Scientist: A proline in a loop of the bacterial glycine cleavage system H protein sits among aromatic rings from both chains of an antibody Fv.

The target is: MSNVPASFLYAKSHEWLQPTGADTATIGITDYAQASLGDITYVQLPKVGATFAAGESFGVVESVKAASDIYAPVALTVVEINADLDAEPQRVNQSPYDEGWLIRVKLAAPLDQLAPGALLDATAYTAAIGE

The starting Fv is: VH: QVQLVQSGAEVKKPGASVKVSCKASGYILARDSIHWVRQAPGQGLEWMGYISFWYDSTNYHQNFKDRVTMTRDTSISTAYMELSRLRSDDTAVYYCARFAYFLSEGFGMSPWGQGTTVTVSS VL: DIVMSQSPSSLSASVGDRVTITCKSSQSIYYDDLEENYLAWYQQKPGKSPKLLIYWASDRASGVPDRFSGSGSGTDFTLTISSLQPEDFATYYCQQYYSGYTFGQGTKLEIK

In silico complex, binder last:
Amino acid sequence: MSNVPASFLYAKSHEWLQPTGADTATIGITDYAQASLGDITYVQLPKVGATFAAGESFGVVESVKAASDIYAPVALTVVEINADLDAEPQRVNQSPYDEGWLIRVKLAAPLDQLAPGALLDATAYTAAIGE
Amino acid sequence: QVQLVQSGAEVKKPGASVKVSCKASGYILARDSIHWVRQAPGQGLEWMGYISFWYDSTNYHQNFKDRVTMTRDTSISTAYMELSRLRSDDTAVYYCARFAYFLSEGFGMSPWGQGTTVTVSS
Amino acid sequence: DIVMSQSPSSLSASVGDRVTITCKSSQSIYYDDLEENYLAWYQQKPGKSPKLLIYWASDRASGVPDRFSGSGSGTDFTLTISSLQPEDFATYYCQQYYSGYTFGQGTKLEIK
């Protein structure tokens, strides 16, 4: 069973979003995603200040098995990246919800004004991954 | 399982205000919104607006925007709808309904409160 | 406002009949990012609160019998009751939640 923190929000493409304010958040990939990818060897992150539409790729995670695009769960602007992942990409495997975070962002709209169903809660995400 | 229990029937005169409460039991409304929908006698459902329990945002339909106030008290999981400057055509059953912003089991307006009859007459 | 137009306004049918009710939106309510139509169907019996039947145009809510199904996309939607039961007489409402939360005017189903 994958770990799915109850307070986070999720995309069907396996990104998590940890709210840090009404329009700010931290984003990474889920425990399910890192386990499916295997040992991560490279993470390509965007530049600070970049903007992305909902569903747009903002980066790439590469493992010994595969490479996968990482998608913006909602429209956002990047305000910080996890620079530690250049040297230590395995933190995404070891600590996907804490040390393995990817970007911190300003959202284009407050979380309580998103289109209904734009993000999944933990219960819905757990159901979506068959767990 | 969330149940929504509304305050009792009200009889008001034109020009008065009414405040209807909607209390969730069985769970605390942490990241949901409460919508208010009214139904005049023999008529269809008319959406009035919502209040978010997460960041206290509101969204009112234009027809009610200058007369309605929706508030919440998170400590008792209760939403309120106050409609001012009542007219006879505000006579209706007023419903509250939960709507989750995020995908979860049971998406849509569910559950609904039992309804509160508000009668506006001279 | 996105206007939701239902047809017919009322109909009568017998137990066991197949019944269809249509709902048309004034603009598309298909949300590309989720690949979902932002449409719900509700049942309301006299003197009772509405009850959710269908969401995402075609997904049955928990506890709703298999005889209820929804279909359609974009602007044109259908609620189907495959074998009408005595407890199905009610008024049925469609609702969009793409922009605002507007309801159709309702379809009253009378069972003979």

What holds them together?

Colleague: Every structure and binding outcome here is computed, not measured. H: and L: mark the binder's heavy and light chains, target residues have no prefix, and numbering is sequential along each chain.

That proline, Pro116, touches H:Phe99, H:Phe107, L:Tyr38 and L:Tyr97. Nearby, Asp112 accepts hydrogen bonds from CDR-H2, while CDR-H3 pairs with the target backbone between Gly117 and Asp121.

Scientist: Does the variant with H:Phe102Trp and H:Phe107Leu enhance binding?

Colleague: No, it reduces predicted binding. Originally, H:Phe102 rests against Leu9 and Leu119, and H:Phe107 against Pro116 and Gly117. The variant cannot be placed reliably, so its contacts offer no explanation, and neither CDR-H3 edit can be blamed alone.

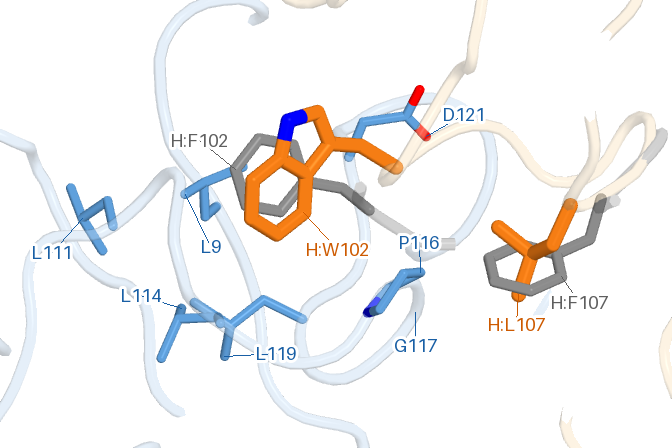
H:Phe102Trp and H:Phe107Leu near Leu9, Pro116, Gly117 and Leu119, with old side chains gray, new ones orange and target residues blue. In every panel, a dashed line is a polar contact in that particular model; some don't hold up in repeat predictions, and the text doesn't count them.

Scientist: Explain what H:Asp56Gly does to binding.

Colleague: It enhances modelled binding, making this the current lead. The aspartate only grazes Asp112, whereas glycine's backbone hydrogen-bonds to it, and the H:Thr58 backbone gains a bond to Gln113. Removing a negative charge beside Asp112 probably helps, as may glycine's flexibility.

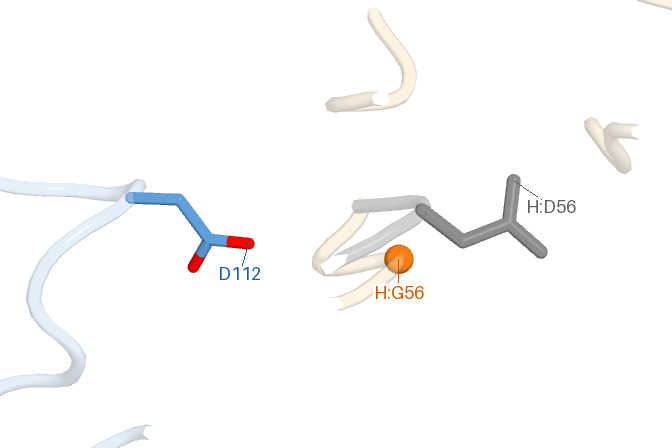
H:Asp56Gly beside the target's Asp112.

Scientist: Does H:Gly56Ile with L:Tyr97Thr do anything to binding at all?

Colleague: Yes, it is predicted to weaken it greatly. In the current lead, H:Gly56 bonds to Asp112 and L:Tyr97 just brushes Pro116; the variant has no dependable pose. Branched isoleucine may strain CDR-H2, though the CDR-L3 edit could also contribute.

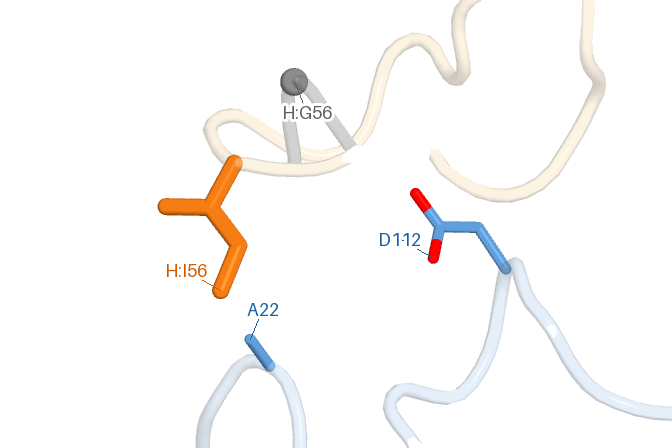
H:Gly56Ile near Ala22 and Asp112.

Scientist: Give a verdict on L:Tyr38Phe: tighter, looser, or the same?

Colleague: Much looser, by prediction. This CDR-L1 tyrosine lies against Pro116 and hydrogen-bonds to its backbone. Phenylalanine lacks only the hydroxyl, yet no convincing complex emerges, which suggests that bond is an anchor.

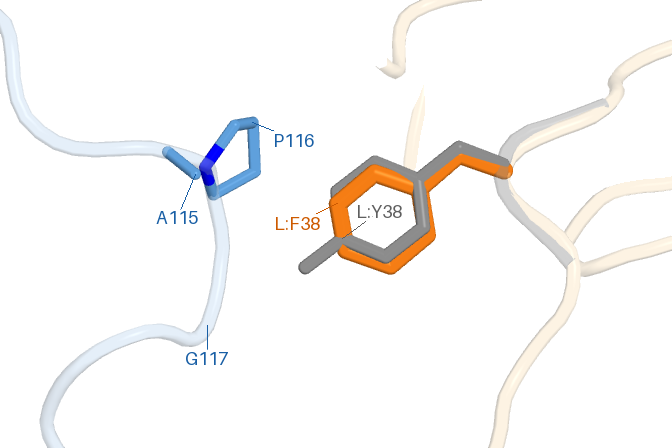
L:Tyr38Phe laid onto the earlier design's pose, beside Ala115, Pro116 and Gly117.

Scientist: Does combining H:Tyr101Leu and L:Asp33Tyr enhance binding?

Colleague: Yes, computed binding improves greatly, and this becomes the current lead. H:Tyr101 touches Leu114 and Pro116 and bonds to the Leu114 backbone. Leucine touches both plus Asp112, and pairs backbone to backbone with Gly117 instead. L:Asp33 has no stable partner, but tyrosine reaches Ala54, Gly55 and Pro73, while L:Leu34 picks up Ala118. Either edit's added packing could explain the gain.

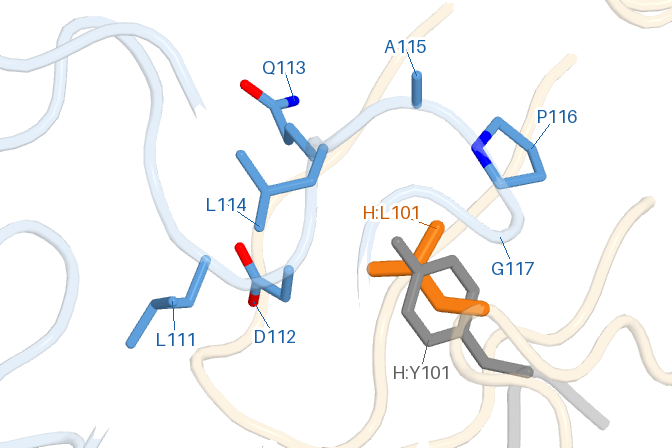
H:Tyr101Leu along the target loop from Leu111 to Gly117.

Scientist: Explain what H:Arg31Leu does.

Colleague: It severely impairs predicted binding. The CDR-H1 arginine donates a hydrogen bond to the Ser7 backbone; leucine's side chain cannot, and merely skims Asp121. H:Tyr55 also loses its bond to Gly21 and its packing against Leu111 and Asp112. New contacts from H:Tyr50 and H:Leu103 apparently fail to compensate.

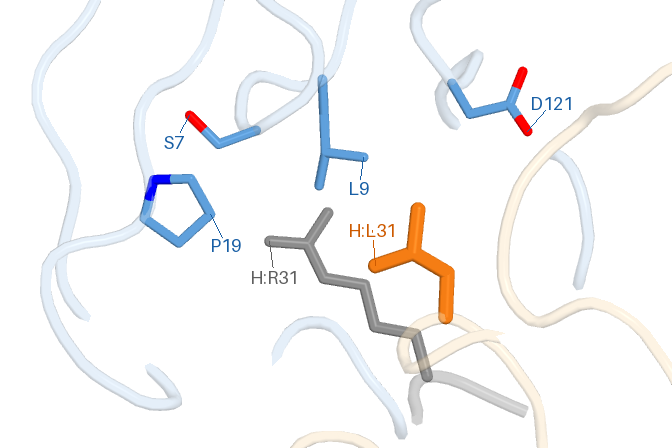
H:Arg31Leu with Ser7, Leu9, Pro19 and Asp121.

Scientist: Does L:Tyr38His do anything to binding?

Colleague: Yes, it weakens it in the model. Histidine keeps the hydrogen bond to the Pro116 backbone but loses tyrosine's packing there. Together with the phenylalanine result, this suggests the position needs both a donor and a large ring.

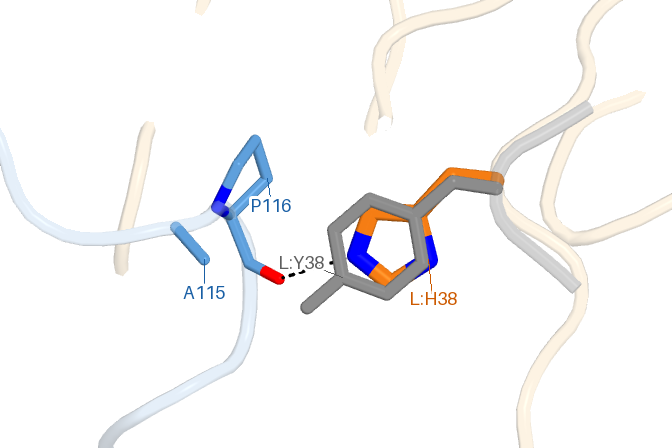
L:Tyr38His beside Ala115 and Pro116.

Scientist: What is the verdict on H:Ser57Lys with H:Ser104Thr?

Colleague: Looser, the prediction says. H:Ser57 bonds to Asp112 through both backbone and side chain; lysine lies along Pro110, Asp112 and Gln113 with neither bond. H:Trp54 and H:Tyr55 lose some packing too. H:Thr104 turns serine's faint contact with Asp121 into a hydrogen bond, and H:Tyr50 and H:Leu103 gain contacts, but the losses plausibly outweigh these.

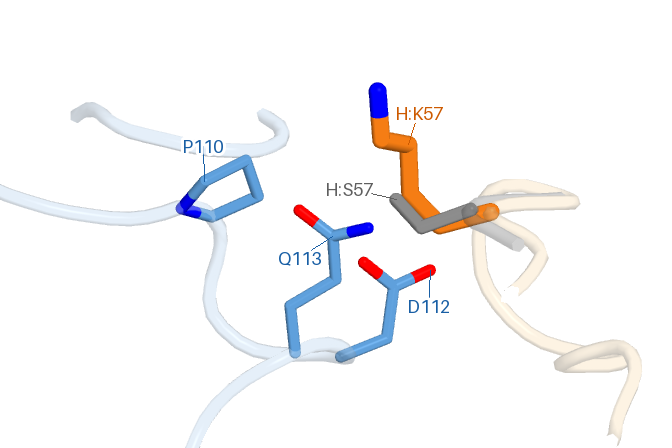
H:Ser57Lys near Pro110, Asp112 and Gln113.

Scientist: Does the variant with H:Leu103Gly and L:Tyr33Trp enhance binding?

Colleague: Yes, it is expected to, and it becomes the current lead. H:Leu103 makes only glancing contacts, so glycine probably sacrifices little. L:Trp33 keeps Gly55 and trades Ala54 and Pro73 for Ser13 and Tyr71. L:Glu36 gains a salt bridge to Lys12, although H:Tyr55 leaves Leu111 and L:Leu34 leaves Gly117. Neither edit can be credited separately.

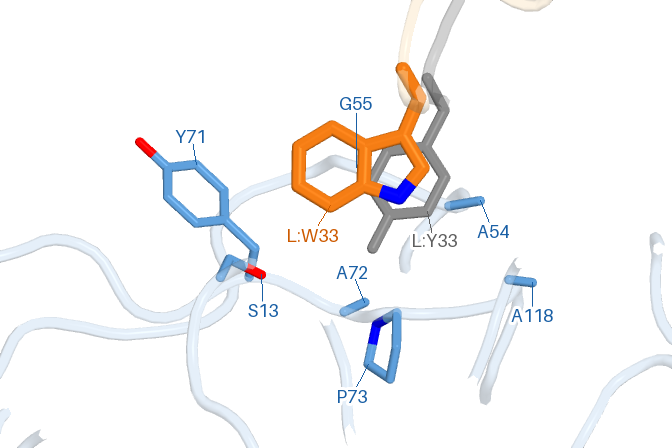
L:Tyr33Trp among Ser13, Ala54, Gly55, Tyr71 and Pro73.

Scientist: Explain the effect of H:Tyr55Thr.

Colleague: It impairs computed binding. Tyrosine spans Gly21, Ala22 and Asp112 and bonds to the Gly21 backbone. Threonine touches and bonds to Asp112 alone, presumably being too short to bridge both loops. The backbone bonds from H:Gly56 and H:Ser57 to Asp112 also disappear, as does H:Trp54's packing against Leu9.

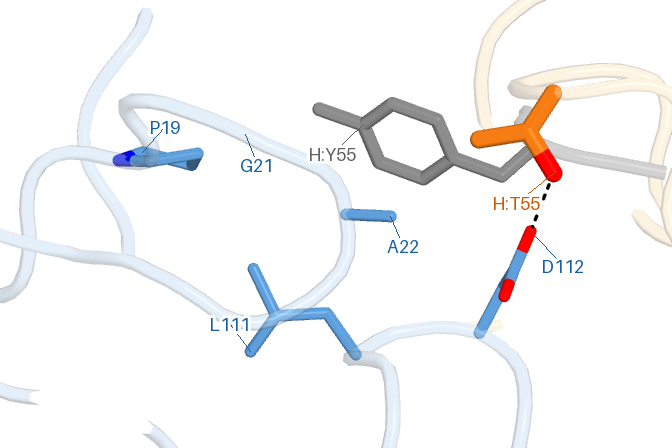
H:Tyr55Thr with Gly21, Ala22 and Asp112.

Scientist: Do H:Leu101Phe and L:Trp33Tyr together change binding at all?

Colleague: Yes, they weaken predicted binding. H:Phe101 keeps Asp112 and the Gly117 backbone bond, but exchanges Leu114 and Pro116 for Gln113. L:Tyr33 gives up Ser13 and Tyr71 and returns to Pro73. Either shift could be responsible.

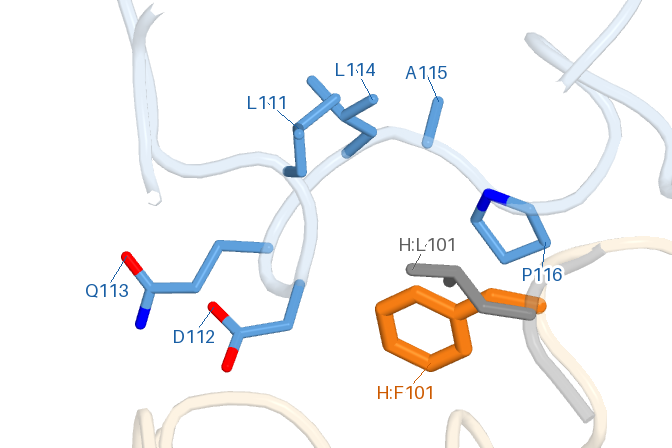
H:Leu101Phe near Asp112, Gln113, Leu114 and Pro116.

Scientist: Tighter, looser, or the same for H:Tyr50Ala with H:Phe102Glu?

Colleague: Far looser, as modelled, with no trustworthy pose. In the current lead, H:Tyr50 hardly meets Asp112 and Gln113, whereas H:Phe102 nestles against Leu9, Leu119, Leu120 and Asp121. A carboxylate among leucines and beside an aspartate is probably costly, though losing the tyrosine may matter too.

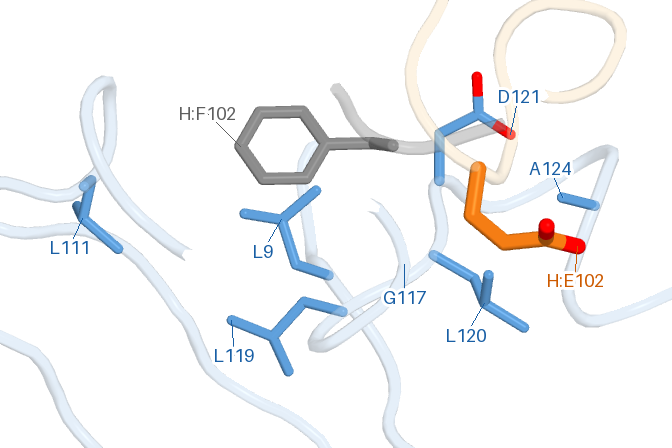
H:Phe102Glu laid onto the earlier design's pose, near Leu9, Leu119, Leu120 and Asp121.

Scientist: Does pairing H:Phe107Gln with L:Leu34Trp enhance binding?

Colleague: No, predicted binding falls. Where L:Leu34 touches just Ala118, tryptophan adds Ala115 and Gly117 and bonds to the Gly117 and Ala118 backbones. But H:Gln107 scarcely reaches Pro116 and Gly117, which phenylalanine covers, and H:Leu101 loses its Gly117 bond. The new contacts seemingly cannot replace the old.

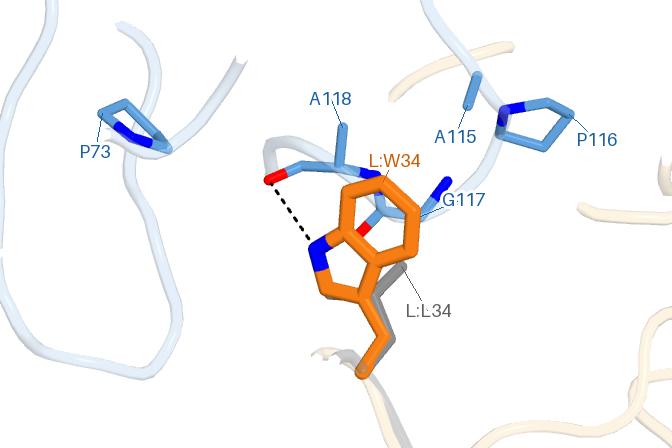
L:Leu34Trp near Ala115, Gly117 and Ala118.

Scientist: Explain what H:Asn59Ser and H:Phe102His do together.

Colleague: They sharply impair modelled binding. H:Asn59 brushes Gln113, and serine has no lasting contact. H:His102 retains phenylalanine's contacts and adds a bond to the Leu119 backbone. Elsewhere, L:Leu34 regains Gly117, while H:Gly56 loses its Asp112 bond and H:Leu101 leaves Leu114. The contacts hardly explain so large a drop; burying a polar ring among leucines might, but that edit isn't isolated.

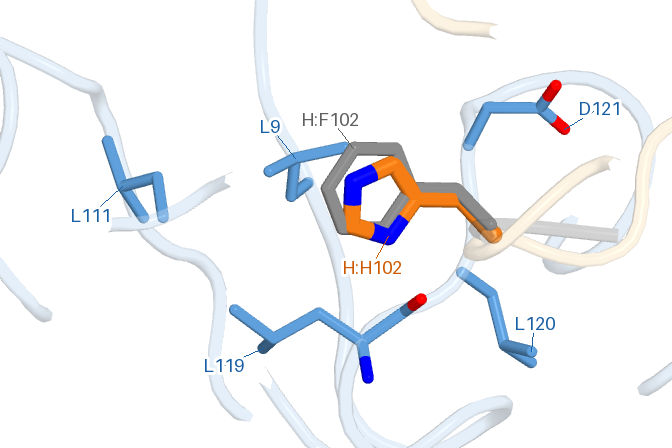
H:Phe102His among Leu9, Leu119, Leu120 and Asp121.

Scientist: Which design comes out best overall?

Colleague: The one carrying H:Asp56Gly, H:Tyr101Leu, H:Leu103Gly and L:Asp33Trp, predicted to bind far better than the start.

Its sequence is: VH: QVQLVQSGAEVKKPGASVKVSCKASGYILARDSIHWVRQAPGQGLEWMGYISFWYGSTNYHQNFKDRVTMTRDTSISTAYMELSRLRSDDTAVYYCARFALFGSEGFGMSPWGQGTTVTVSS VL: DIVMSQSPSSLSASVGDRVTITCKSSQSIYYDWLEENYLAWYQQKPGKSPKLLIYWASDRASGVPDRFSGSGSGTDFTLTISSLQPEDFATYYCQQYYSGYTFGQGTKLEIK

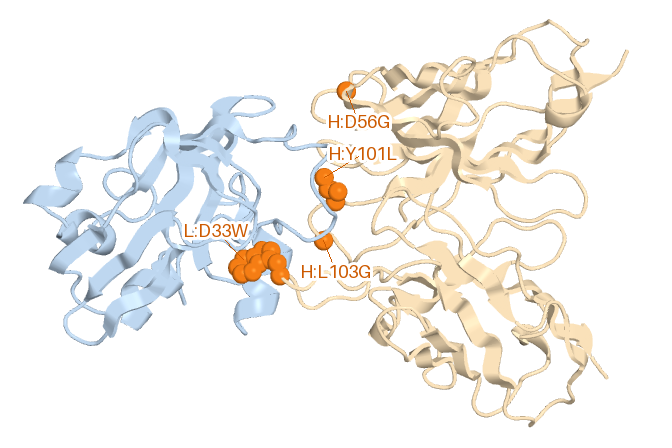
The whole final complex, target pale blue and binder pale orange, with side chains that differ from the start as orange spheres.

Scientist: So what does this target want from a binder?

Colleague: The predictions favor aromatic cover around Pro116, including phenylalanine at H:107 and especially tyrosine at L:38, which both packs and hydrogen-bonds. Around Asp112, they favor small residues offering hydroxyl or backbone donors: H:Ser52, H:Gly56 and H:Ser57. Long side chains secure the flank, with H:Tyr55 reaching Gly21 and H:Arg31 reaching Ser7.

On the less direct evidence of paired edits, they favor leucine at H:101, phenylalanine at H:102 against the leucine patch, and tryptophan at L:33 beside Tyr71, while H:103 can do without a side chain.

They argue against charge or bulk at H:56 and H:57, polar replacements at H:102 and H:107, and shorter side chains at H:31, H:55 and L:38.